Biochemist: The target is a fungal stress-response A/B barrel domain-containing protein.

Target sequence: MSQNYVHRVTLFKIPKVEDQEALLAKYKVAQKEALKNGKPYIVAVDAGQTKEDARNQGYTVCAKSTFASMEDFEYYDKTCEAHKKIRAFAASVNQGSMMVFFRSVVLPEAA

Starting minibinder sequence: GLTPRDVERLRQVKAQLEAADVNGALYGLIYDIDYLLQEPEKKDAAVARRLYRNSRANLRAELRALRASGRSPPLQ

The predicted pose of the binder on its target:
Amino acid sequence: MSQNYVHRVTLFKIPKVEDQEALLAKYKVAQKEALKNGKPYIVAVDAGQTKEDARNQGYTVCAKSTFASMEDFEYYDKTCEAHKKIRAFAASVNQGSMMVFFRSVVLPEAA
Amino acid sequence: GLTPRDVERLRQVKAQLEAADVNGALYGLIYDIDYLLQEPEKKDAAVARRLYRNSRANLRAELRALRASGRSPPLQ
């Protein structure tokens, strides 16, 4: 059976560079530190500061995570301690965020 | 870890957010405060203090926006 990865993209409006860097440091270790039943479960984590562009609307940090299933996405979204720590920090420093999640209609998800 | 004062402040602002949250716009802040209030001795006090300030600012902005709309401000 093939796996259908769930992709999550989050954009943050974080005005201070120091706070952007602190959030990115948390994402840098998120794949290793996020555990489900004592095991790492996130397929991929990436994040970075956005490049200068007139269209960026004040979003300064983007994070992308990949999950093996909707169950793992929902665990990340609602239960995962590592993510709750990231959320609380982000909430203390951002002026807004947006999150979308989706399955690709472009990339083959064969496993 | 959070001090007793940090916990008191977060509980206070959480109650204010809950009372003002007529459309769900403040749900994320309430959720993040709840996280900090679980085992507060193990949580980052600097994060808690910044979240407290940010939550108060968001509460005031939401109330100001509702009054400016002139449509259906919540009764106090």

Structural biologist: All structures and binding effects here are computed and would need confirming by experiment.

Biochemist: Is predicted binding impaired by swapping the binder's aspartate 32 to glutamate?

Structural biologist: Yes, severely. Asp32, on helix 2, lies against the target's Arg87, Ala88 and Ala91 and forms a salt bridge with the arginine. The mutant has no reliable bound structure. Glutamate keeps the charge, so its extra length may be the problem.

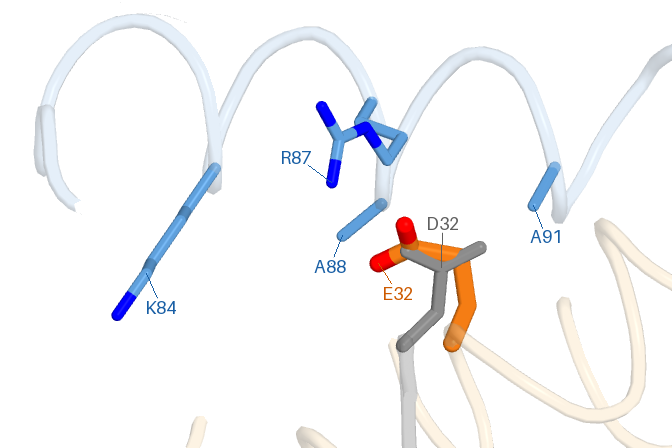
Aspartate 32 (gray) to glutamate (orange), with target Lys84, Arg87, Ala88 and Ala91 in blue. Each close-up shows one of several predicted models, with close polar atoms joined by dashes; the discussion ignores those that don't recur across predictions.

Biochemist: True or false: the arginine 50 to leucine mutant is predicted to outperform our baseline, the starting design.

Structural biologist: False, it underperforms. Arg50, on helix 3, pairs with target Asp19 and touches Ser92. Leucine cannot form that salt bridge, which may explain why the binder's placement becomes uncertain.

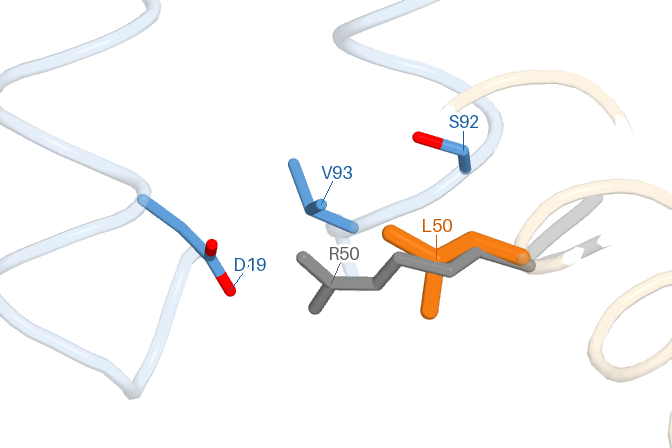
Arginine 50 to leucine, with target Asp19, Ser92 and Val93.

Biochemist: Are tyrosine 35 to glutamine and leucine 51 to tyrosine tolerated together?

Structural biologist: No, much predicted affinity is lost. Tyr35, on helix 2, covers target Lys84, Lys85 and Ala88, while Leu51, on helix 3, meets Ala91 and Ser92. No convincing complex emerges, and this pair alone cannot apportion blame.

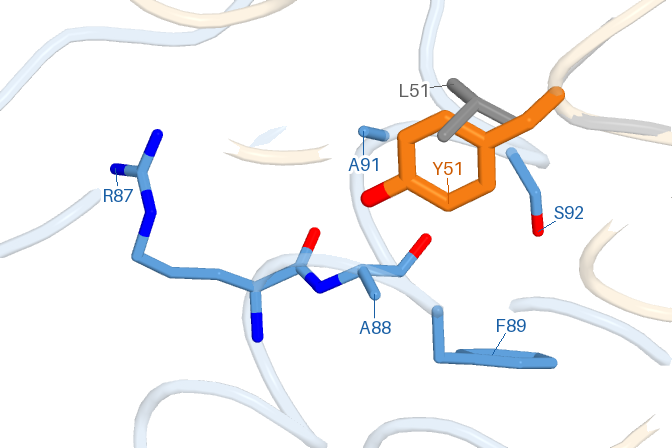
Leucine 51 to tyrosine, overlaid on the earlier pose, with target Ala88, Ala91 and Ser92.

Biochemist: What does leucine 29 to tyrosine do to computed affinity?

Structural biologist: It raises it, making this the new baseline. Leu29, on helix 2, has no consistent target contact. Tyrosine reaches target Ala91 and hydrogen-bonds to Asn94's side chain and backbone, probably providing a new anchor. Binder Asn58 also gains a bond to that backbone, and Asn54 settles against target Ser92 and Val93, although binder Tyr31 loses its backbone bond to target Lys78.

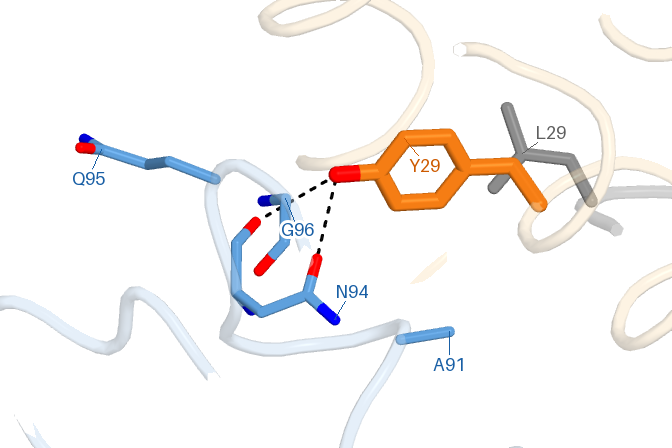
Leucine 29 to tyrosine, with target Ala91, Asn94, Gln95 and Gly96.

Biochemist: Would tyrosine 35 to arginine plus asparagine 54 to glutamine strengthen the modelled grip?

Structural biologist: No, they greatly weaken it, leaving no dependable pose. In the baseline, Tyr35 adds a hydrogen bond with target Glu81 to its packing, and Asn54, on helix 3, bonds to the backbone of target Ala91 and Asn94. Losing the ring or lengthening the amide could each disturb the fit.

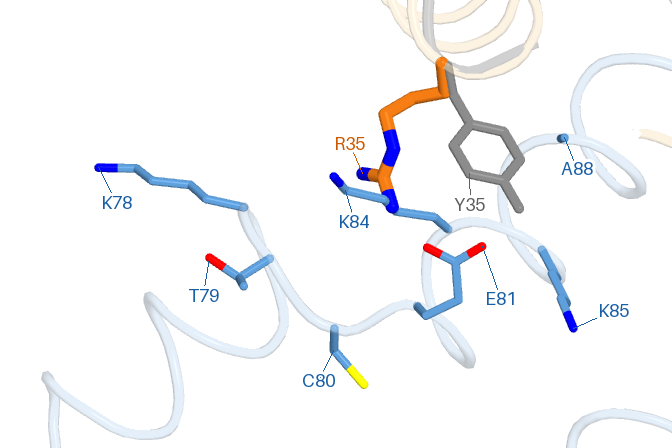
Tyrosine 35 to arginine, overlaid on the earlier pose, with target Glu81, Lys84, Lys85 and Ala88.

Biochemist: Is predicted binding impaired by tyrosine 31 to lysine?

Structural biologist: Not at all; it's enhanced, and the swap is kept. Tyr31, on helix 2, bonds to target Asp77's backbone and leans on Arg87. Lysine still touches Arg87 and forms a salt bridge with Asp77, which seems to outweigh having two positive charges close together.

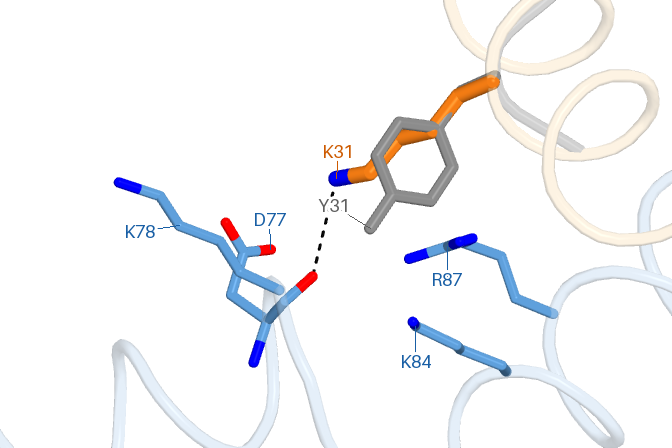
Tyrosine 31 to lysine, with target Asp77 and Arg87.

Biochemist: True or false: the lysine 31 to phenylalanine mutant is expected to bind better than this new baseline.

Structural biologist: False, it falls far short. Phenylalanine retains the contact with target Arg87 but offers Asp77 nothing. Both lysine and tyrosine engage that residue, suggesting that a polar tip matters here.

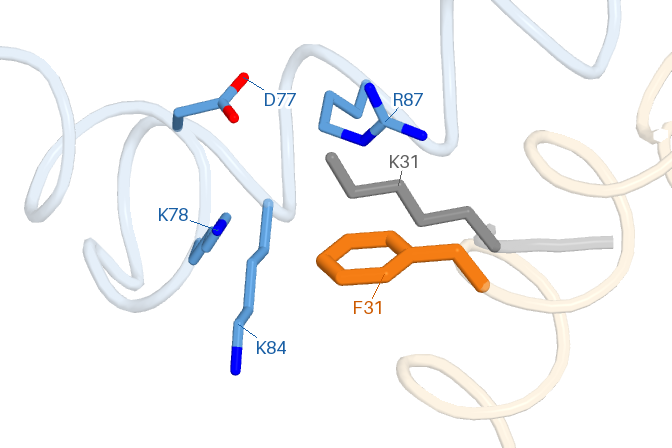
Lysine 31 to phenylalanine, with target Asp77 and Arg87.

Biochemist: Is leucine 51 to phenylalanine tolerated without loss of predicted affinity?

Structural biologist: No, the loss is large. Leucine fits against target Ala91 and Ser92, whereas the mutant cannot be placed with confidence. An aromatic ring is probably too bulky so close to the target helix.

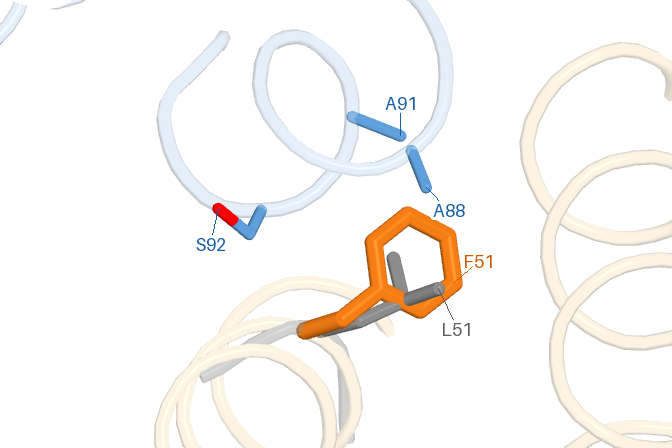
Leucine 51 to phenylalanine, overlaid on the earlier pose, with target Ala88, Ala91 and Ser92.

Biochemist: What does tyrosine 35 to asparagine do to computed affinity?

Structural biologist: It lowers it sharply, and the binding mode becomes unclear. Asparagine is presumably too small to replace a ring that spans target Glu81, Lys84, Lys85 and Ala88.

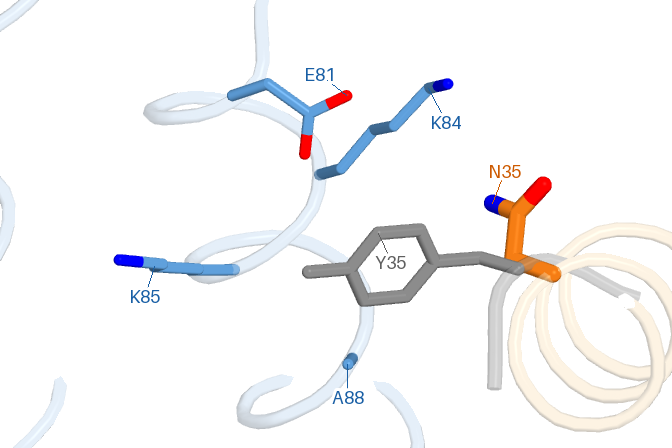
Tyrosine 35 to asparagine, with target Glu81, Lys84, Lys85 and Ala88.

Biochemist: Would aspartate 32 to alanine with valine 47 to isoleucine strengthen the predicted grip?

Structural biologist: Yes, it strengthens, and both join the baseline. Ala32 gives up target Arg87 and Ala91, salt bridge included, and touches only Ala88. On helix 3, Ile47 meets target Phe89 where valine met Ala88. Binder Asn58 picks up target Gln95, while Tyr29 loses its bond to target Asn94's backbone. Better nonpolar fit may be responsible, but neither swap can be credited alone.

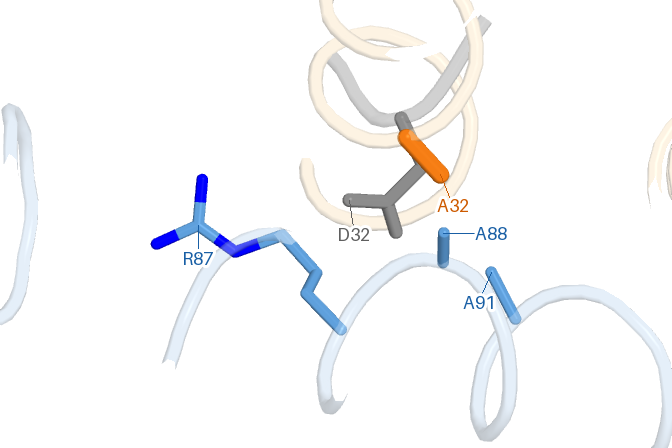
Aspartate 32 to alanine, with target Arg87, Ala88 and Ala91.

Biochemist: Is modelled binding impaired by glutamine 38 to glycine?

Structural biologist: Yes, heavily, with no trustworthy complex. Gln38 sits in a loop and only grazes target Lys84, so contacts don't explain this. Glycine might make the loop too flexible.

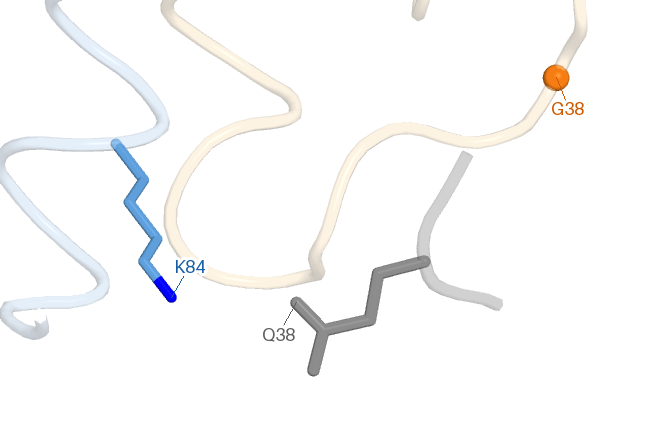
Glutamine 38 to glycine, overlaid on the earlier pose, with target Lys84.

Biochemist: True or false: the leucine 51 to valine mutant is predicted to outperform the baseline.

Structural biologist: False, they roughly tie, so leucine stays. Valine keeps the contacts with target Ala91 and Ser92, and binder Tyr29 regains its backbone bond to target Asn94. This site apparently accepts a smaller aliphatic group more readily than a ring.

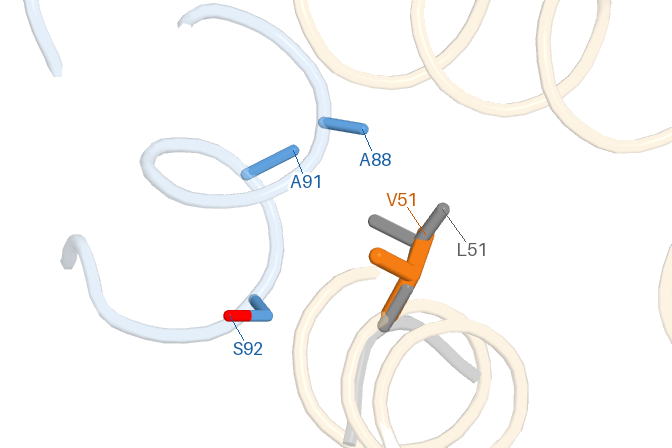
Leucine 51 to valine, with target Ala88, Ala91 and Ser92.

Biochemist: Is tyrosine 35 to glutamine tolerated on its own?

Structural biologist: No, predicted affinity drops. Glutamine touches target Lys84 and Arg87 and hydrogen-bonds to both, but abandons Glu81, Lys85 and Ala88. Binder Ala32, Ile47 and Asn58 also lose packing. Polar gains, including a salt bridge from Lys31 to target Asp77 that the current baseline lacks, seem insufficient to compensate.

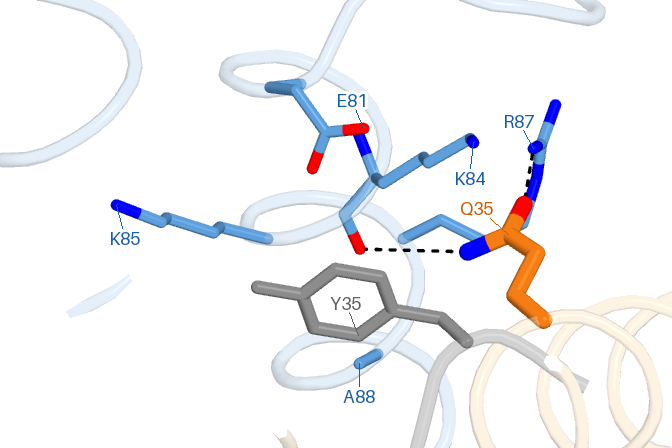
Tyrosine 35 to glutamine, with target Glu81, Lys84, Lys85, Arg87 and Ala88.

Biochemist: What does asparagine 54 to valine do to expected affinity?

Structural biologist: It lowers it greatly. Valine still touches target Ser92, but its side chain cannot hydrogen-bond to the backbone of Ala91 and Asn94. Binder Tyr29, Ile47 and Asn58 each lose a contact too, suggesting that the amide steadies the wider interface.

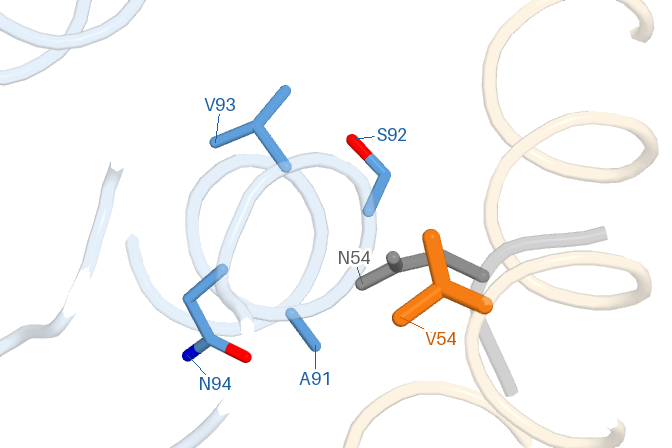
Asparagine 54 to valine, with target Ala91, Ser92, Val93 and Asn94.

Biochemist: Would tyrosine 35 to arginine alone strengthen the modelled grip?

Structural biologist: No, it weakens it drastically, and no clear docking arrangement remains. Arginine could in principle pair with target Glu81, but it brings positive charge where the ring lay along Lys84 and Lys85, which may repel it.

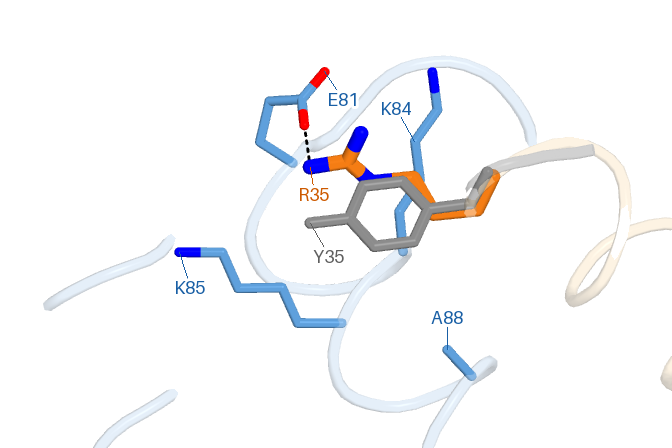
Tyrosine 35 to arginine, with target Glu81, Lys84, Lys85 and Ala88.

Biochemist: Is predicted binding impaired by tyrosine 29 to aspartate?

Structural biologist: Yes, badly. Tyr29 rests against target Ala91 and Asn94 and hydrogen-bonds to Asn94 and the Gly96 backbone. Aspartate merely brushes Ala91. Like the original leucine, it probably lacks the reach.

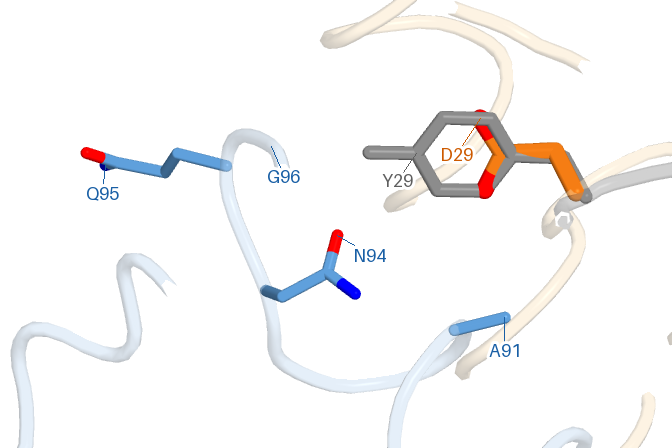
Tyrosine 29 to aspartate, with target Ala91, Asn94, Gln95 and Gly96.

Biochemist: True or false: the tyrosine 35 to serine mutant is expected to bind better than the baseline.

Structural biologist: False, it does worse. Of tyrosine's target partners, serine keeps only Lys84. Binder Ala32 shifts from target Ala88 to Arg87, Ile47 picks up target Ala88, and Gln38 bonds to target Lys84, but these adjustments apparently cannot replace the ring.

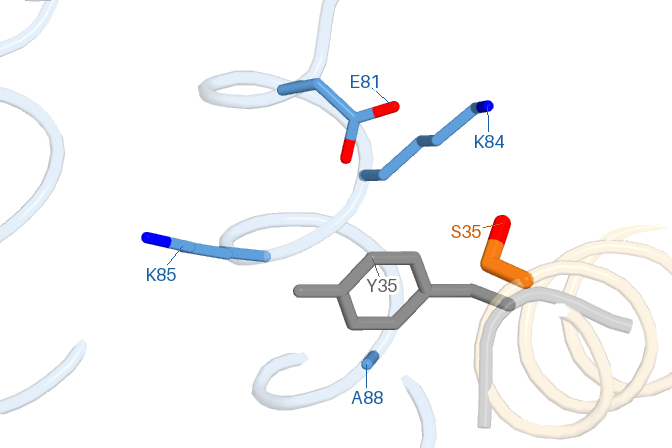
Tyrosine 35 to serine, with target Glu81, Lys84, Lys85 and Ala88.

Biochemist: Are tyrosine 35 to isoleucine and asparagine 54 to valine tolerated together?

Structural biologist: No, computed affinity falls steeply, and the pose is unresolved. The swaps remove both the hydroxyl that bonds to target Glu81 and the amide that holds the backbone of Ala91 and Asn94. Val54 is already very costly alone, so isoleucine's share is unclear.

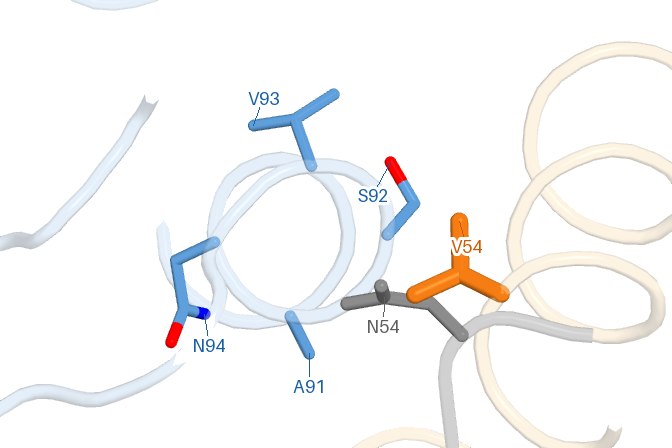
Asparagine 54 to valine in the double mutant, with target Ala91, Ser92, Val93 and Asn94.

Biochemist: Which design comes out best overall?

Structural biologist: The one carrying leucine 29 to tyrosine, tyrosine 31 to lysine, aspartate 32 to alanine and valine 47 to isoleucine. It is predicted to bind far better than the start, with a confidently modelled interface.

Final sequence: GLTPRDVERLRQVKAQLEAADVNGALYGYIKAIDYLLQEPEKKDAAIARRLYRNSRANLRAELRALRASGRSPPLQ

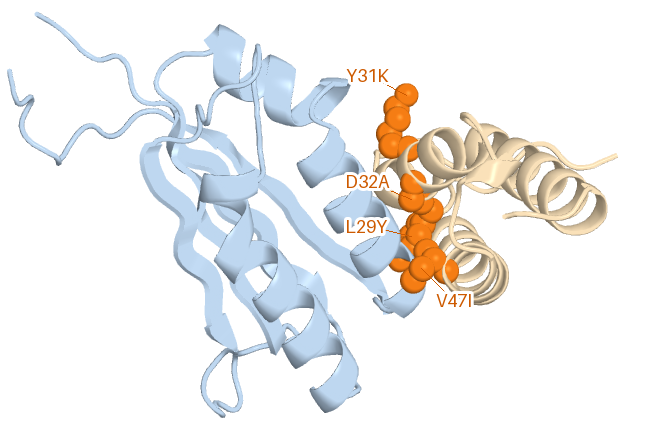
The final complex, with the target pale blue, the binder pale orange and side chains that differ from the start as orange spheres.

Biochemist: So what does this target want from a binder?

Structural biologist: The predictions favor two tyrosines on binder helix 2. Tyr35 lies across target Lys84, Lys85 and Ala88 and bonds to Glu81, while Tyr29 reaches Ala91, Asn94 and Gly96. On helix 3, they favor Asn54's short amide holding the target backbone, joined by Asn58, and a positive Arg50 opposite target Asp19.

Around those anchors, they prefer lysine's polar tip at binder position 31, although its salt bridge is absent from the final model, and leucine or valine at 51. Small Ala32 and nonpolar Ile47 are favored as a pair.

They argue against replacing either anchoring tyrosine, Arg50 or Asn54, and against phenylalanine at 31 or 51, glutamate at 32 and glycine in the loop at 38.